Minibinder design against a Bacteroidota acyltransferase

A tryptophan on a β-strand is the landmark of this site on a Bacteroidota acyltransferase, with aliphatic side chains nearby and several basic residues in the surrounding loops. The binder is a helical protein of 73 residues.

Target sequence: MEPYCRLIGEPKIVIGNNFYANSGCHFLGEIKIGDDVMIGPKTIIWGRDHGMKKGIKMNLQDHTNLPVEIGDDVWIGAGVIILKGVNIGNGAVVGAGSLVSKSVPENAIVVGNPAKIVKYREAE

Starting binder: SSAEGFAKKQDYKARLENAPESERMAIVEEMFAYFGQYGNEDLEDVGEVLAYVYLPPAQYDEMEALFDKYFGN

Computed backbone of the complex, before any changes:
Amino acid sequence: MEPYCRLIGEPKIVIGNNFYANSGCHFLGEIKIGDDVMIGPKTIIWGRDHGMKKGIKMNLQDHTNLPVEIGDDVWIGAGVIILKGVNIGNGAVVGAGSLVSKSVPENAIVVGNPAKIVKYREAE
Amino acid sequence: SSAEGFAKKQDYKARLENAPESERMAIVEEMFAYFGQYGNEDLEDVGEVLAYVYLPPAQYDEMEALFDKYFGN
């Protein structure tokens, strides 16, 4: 993990092998990351509902466990925002600057605000 | 339209990243007012996460009051 990456609040982060996050990334809440994941600079991953600090109540927080789960062999570009409850499937690619508000299927390549599938990874 | 709101996300993220810490709360309030017009849960979430990322924890109480003002009932 490069310098300047921040863990905000009391995050619960589990990370597999061969993980790399470039500088300026922010990780909030509950995040599970598999093996062989690369994350570009200034990407934000938000693995919970509203309110990260002690004593804050949000109307969905206590009955919606909204972790972000990222599989294996995933590439996430620079300046991405991944919102709560999103699952990113094995082999997925998230284009730089994307807003990911919905889960990404295995091997999908997504881009945009909000992110849309533009194609699937080719073998090899 | 919501498309315009999502496009503005990039602008607010860049403005917050580049602003001195002392100026960030004003940008956050502007952003909340702007996104609050759309009634879109994803834009609400974007506003909230950007505020938590770019404001110091000491300002979270003030920020949350602003959030409730622009996104609450």

At the start, binder helix 3 lies across that tryptophan, target W46, while helix 1 reaches target L99, N113 and P114. All structures here are computed, and each swap's effect is inferred from the predicted interface rather than measured. Every round alters the working design, meaning the best so far, and is compared with it.

Round 1. After E41→H + V46→T, the binder is predicted to bind far more loosely. Binder V46 in helix 3 rests against target L99, whereas binder E41 has no regular partner. Threonine keeps valine's shape but brings a hydroxyl to a nonpolar contact, a possible cost. The model cannot place the variant reliably, and neither swap can be singled out.

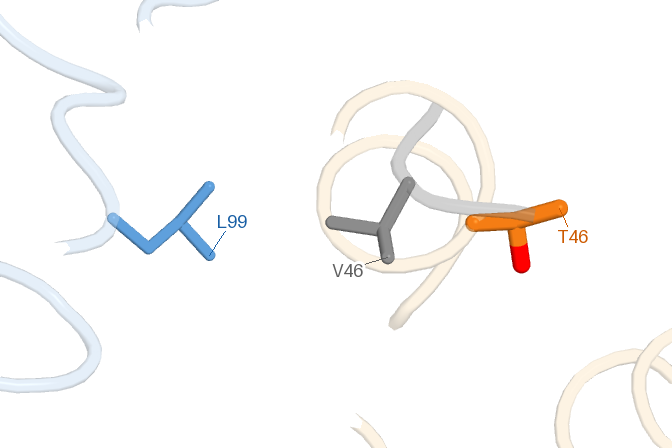
V46→T beside target L99, overlaid on the earlier pose, with the old side chain gray, the new one orange and target residues blue. Only one of the repeated predictions is pictured each time, with dashes for its possible hydrogen bonds; the discussion ignores those that don't recur across predictions.

Round 2. Y52→G is predicted to have essentially no effect on binding. The helix 3 tyrosine lies against target M52, while glycine only grazes target L28 and W46, and binder D45 loses its contact with W46. The ring appears dispensable, but the starting binder remains the working design.

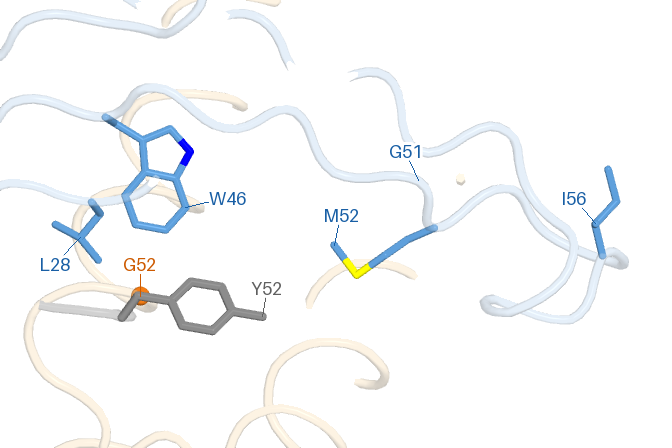
Y52→G near target L28, W46 and M52.

Round 3. The F6→Y + D45→A + P57→D + E64→R change seems to hurt predicted binding. Binder F6 sits against target L99, N113 and P114, and binder D45 touches target W46 and L83 while forming a salt bridge with K84. The other two positions, in helix 4, make no lasting contact. Alanine cannot keep that bridge, a plausible cause, though no dependable complex emerges to check it.

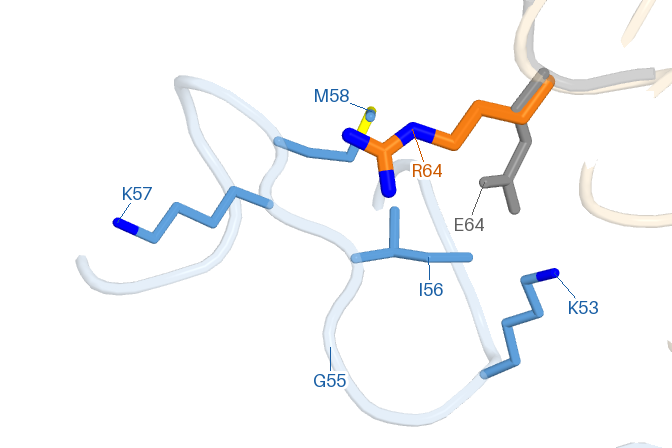
E64→R near target K53, I56 and K57, overlaid on the earlier pose.

Round 4. V28→Y + D45→E + Y60→E + F67→W greatly weakens predicted binding to the target. Glutamate keeps the charge that binder D45 offers target K84, but with a longer reach. Binder Y60 only brushes target I8, and binder V28 and F67 have no steady partners, so enlarging those two might disturb the binder's own fold. The binding mode is unresolved, as is the cause.

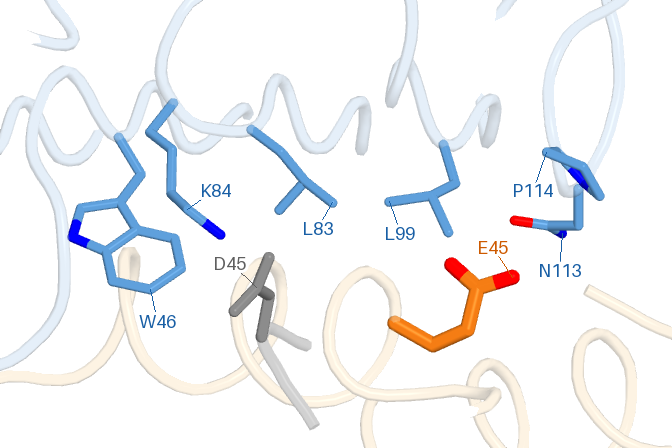
D45→E near target W46, L83 and K84, overlaid on the earlier pose.

Round 5. If we introduce F6→L + V46→H + V53→R + D61→A, we can expect much looser binding. Three nonpolar contacts change together: binder F6 and V46 both meet target L99, and binder V53 lies on target H26 and I44. Binder D61 has no consistent contact. Histidine and arginine may be too bulky or polar for these places, but the variant's position is too uncertain to tell.

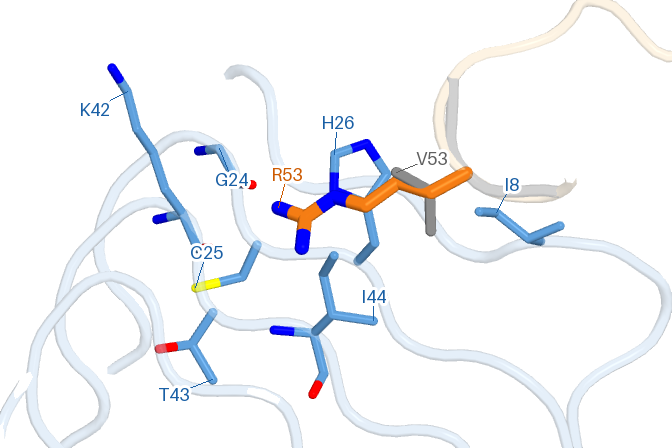
V53→R near target H26 and I44, overlaid on the earlier pose.

Round 6. Taken alone, the D42→S + D45→I variant is expected to bind far less tightly than the working design. It removes two helix 3 carboxylates, one hydrogen bonding to target S101 and the other pairing with target K84. No convincing complex forms in the model, which suggests that at least one of them matters.

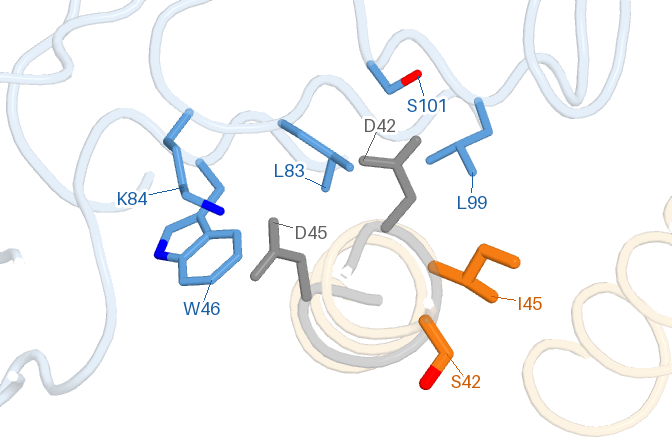
D42→S + D45→I near target K84 and S101, overlaid on the earlier pose.

Round 7. After E41→Q + D42→H + E48→L + V49→F, predicted binding is much looser. Binder E48 and V49 both lean on target W46, with V49 also reaching target L28. Phenylalanine could crowd this spot, but helix 3 also loses three negative charges, including the partner of target S101. Without a trustworthy pose, these explanations cannot be separated.

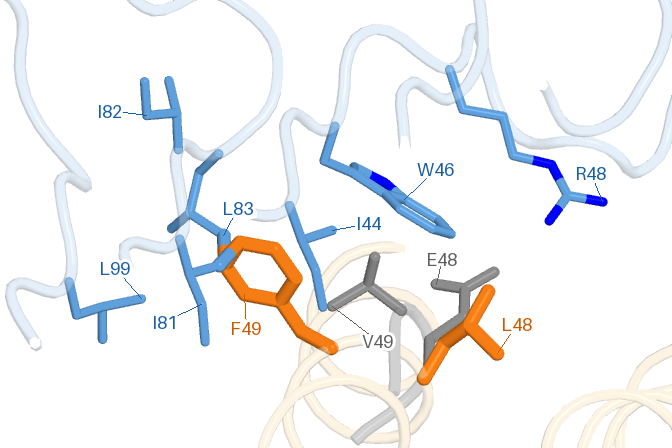
V49→F + E48→L around target W46, R48 and I81.

Round 8. Y54→L sharply weakens binding in the prediction, leaving no reliable placement. This helix 3 tyrosine makes only a glancing contact with target I44, too little to explain the loss. It may support the binder's shape, and as a lone swap this result does point to the tyrosine itself.

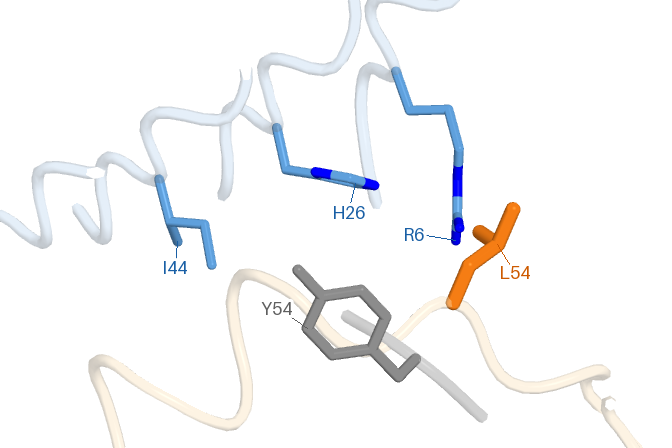
Y54→L near target R6, H26 and I44, overlaid on the earlier pose.

Round 9. The Q10→E + E41→M + E48→P + E64→Q change appears to hurt computed binding. Binder Q10 hydrogen bonds to the backbone of target G97 and binder E48 rests on target W46, while the other two lack stable contacts. Glutamate cannot donate a hydrogen bond as glutamine can, and proline may kink helix 3. Both are only suspects, since the pose is uncertain.

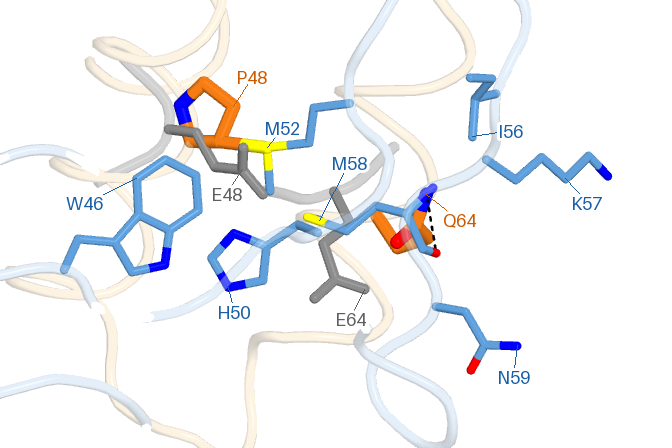
E48→P + E64→Q near target W46, H50 and M52.

Round 10. V53→A is predicted to strengthen binding to the target. Alanine keeps valine's contacts with target H26 and I44, and its backbone hydrogen bond goes to target H26 in place of R6. Binder Y54 now also settles against H26 and I44, so the smaller side chain probably lets the end of helix 3 sit closer. This becomes the working design.

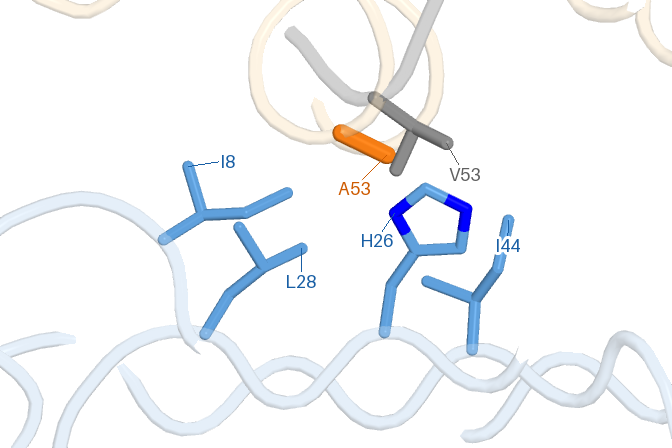
V53→A beside target H26, L28 and I44.

Round 11. With F6→S + Y52→V, what we expect to see is far looser binding, and the model finds no clear pose. Binder F6 covers target L99, N113 and P114 and has a backbone hydrogen bond to N113, whereas binder Y52 now only skims the target. Since glycine is tolerated at 52, losing the ring at 6 is the likelier cause, though it is not tested separately.

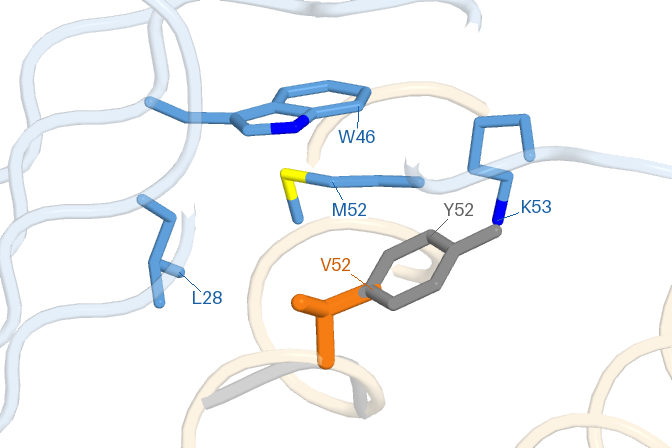
Y52→V near target L28, W46 and K53.

Round 12. The D42→S + P57→F variant is modelled as binding much less tightly than the working design, and its placement is unreliable. Binder P57 has no regular contact, while binder D42 hydrogen bonds to target S101. Serine may be too short to keep that bond, which would also fit round 6, but both rounds include a second swap.

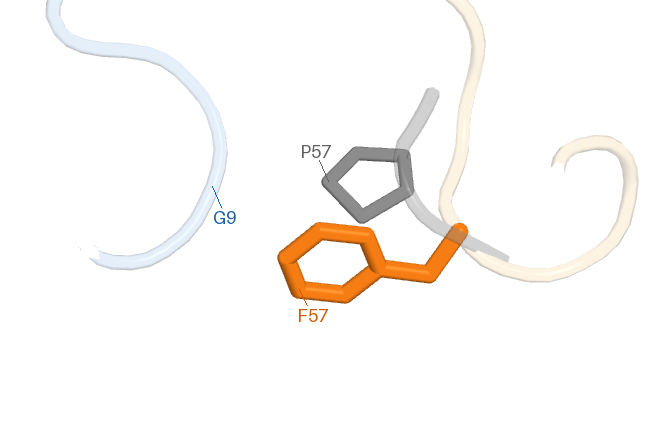
P57→F near target G9, overlaid on the earlier pose.

Round 13. After F6→Y + Y52→D, the binder is predicted to bind more tightly. Binder Y6 retains all of phenylalanine's contacts. Binder D52 replaces faint contacts with a hydrogen bond to target W46, whose ring NH is a natural donor for a carboxylate. That bond is the more visible explanation, although neither swap is isolated. Both are carried forward.

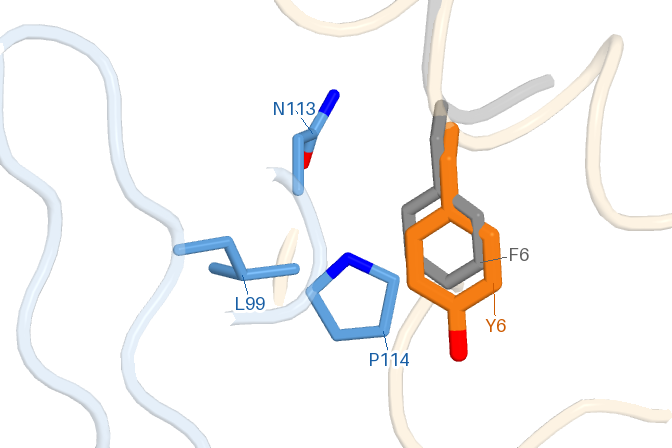
F6→Y against target L99, N113 and P114.

Round 14. E17→Q + A53→Y is expected to weaken binding severely, with no credible pose. Binder E17 in helix 1 lightly touches target K42, and glutamine removes its complementary charge. Binder A53 fits against target H26 and I44, with backbone hydrogen bonds to R6 and H26. Crowding by tyrosine would agree with rounds 5 and 10, though the lost charge may contribute.

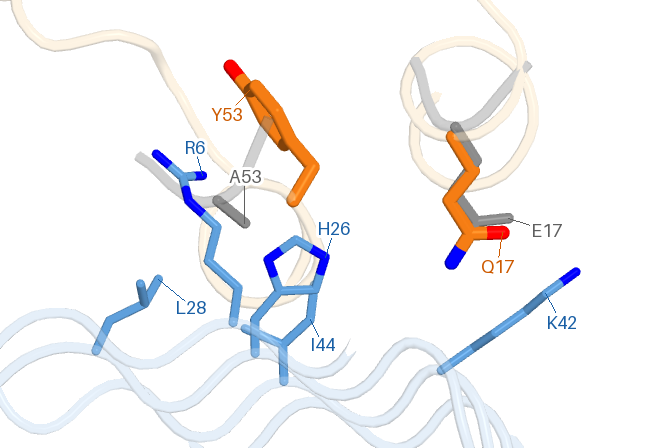
A53→Y + E17→Q near target H26, K42 and I44, overlaid on the earlier pose.

Round 15. The Q10→L + V49→S change seems to hurt predicted binding badly. Leucine cannot make binder Q10's hydrogen bond to target G97, and serine puts a hydroxyl where binder V49 meets the nonpolar target W46, I81 and L83. Either could account for the model's failure to settle on a complex.

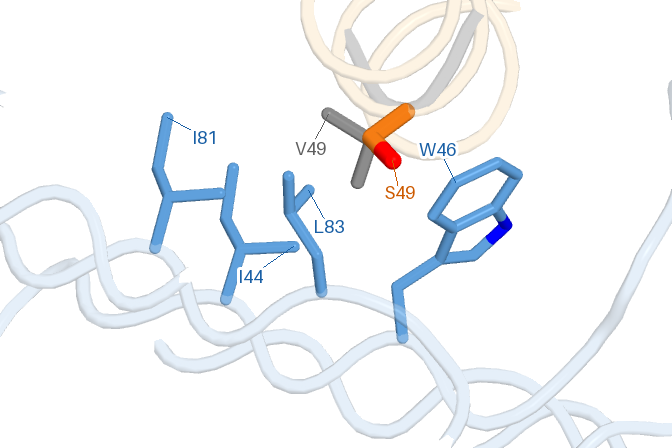
V49→S near target W46, I81 and L83, overlaid on the earlier pose.

Round 16. E21→R + Y38→F + V49→A + P57→E strengthens predicted binding to the target. Binder A49 keeps only the contact with target W46, but binder V46 gains target L83, binder L50 gains target I81, and binder K9 hydrogen bonds to the backbone of target G97. Binder E57 rests on target I8, which proline hardly reaches, and the two helix 2 positions still lack steady contacts. Alanine may let helix 3 nestle in while staying nonpolar, but the credit belongs to the set. All four swaps are kept.

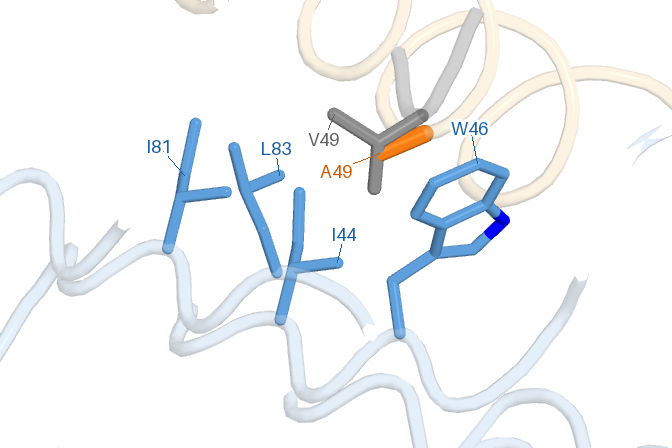
V49→A near target W46, I81 and L83.

The best design overall is that of round 16, carrying F6→Y + E21→R + Y38→F + V49→A + Y52→D + V53→A + P57→E. Its interface is modelled with confidence, and it is predicted to bind far better than the start.

Final binder: SSAEGYAKKQDYKARLENAPRSERMAIVEEMFAYFGQFGNEDLEDVGEALADAYLPEAQYDEMEALFDKYFGN

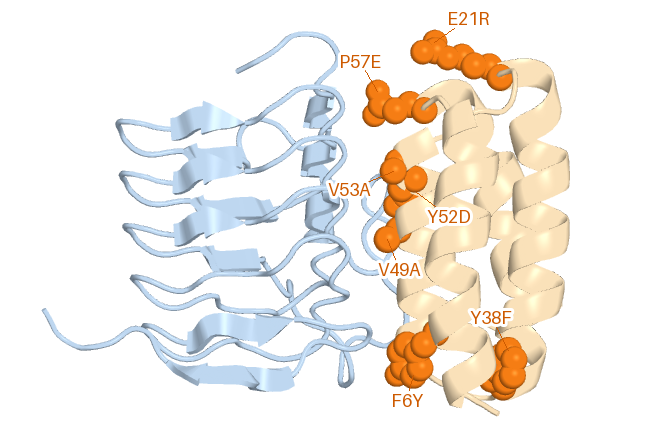
The final complex, with the target pale blue, the binder pale orange and side chains that differ from the start as orange spheres.

The predictions favor a close-fitting helix 3 with small nonpolar side chains facing the target: alanine at binder 53 against target H26 and I44 and, less certainly, alanine at binder 49 against target W46. Binder V46 and L50 cover target L83, L99 and I81, and binder Y54 is worth preserving. On helix 1, the models favor an aromatic ring at binder 6 over target L99, N113 and P114, with binder K9 and Q10 bonding to the backbone of target G97.

Around this core, the final model places acidic side chains. Binder D42 bonds to target S101, and salt bridges join binder D45 to target K84, binder D52 to target R48, binder E17 to target K42, and binder E48 and E64 to target K53. Binder D52 also hydrogen bonds to target W46.

The predictions argue against leucine at binder 54. More tentatively, because these swaps come in groups, they discourage bulk at 49 or 53, polar residues at 46 or 49, losing the ring at 6, and replacing Q10, D42 or D45.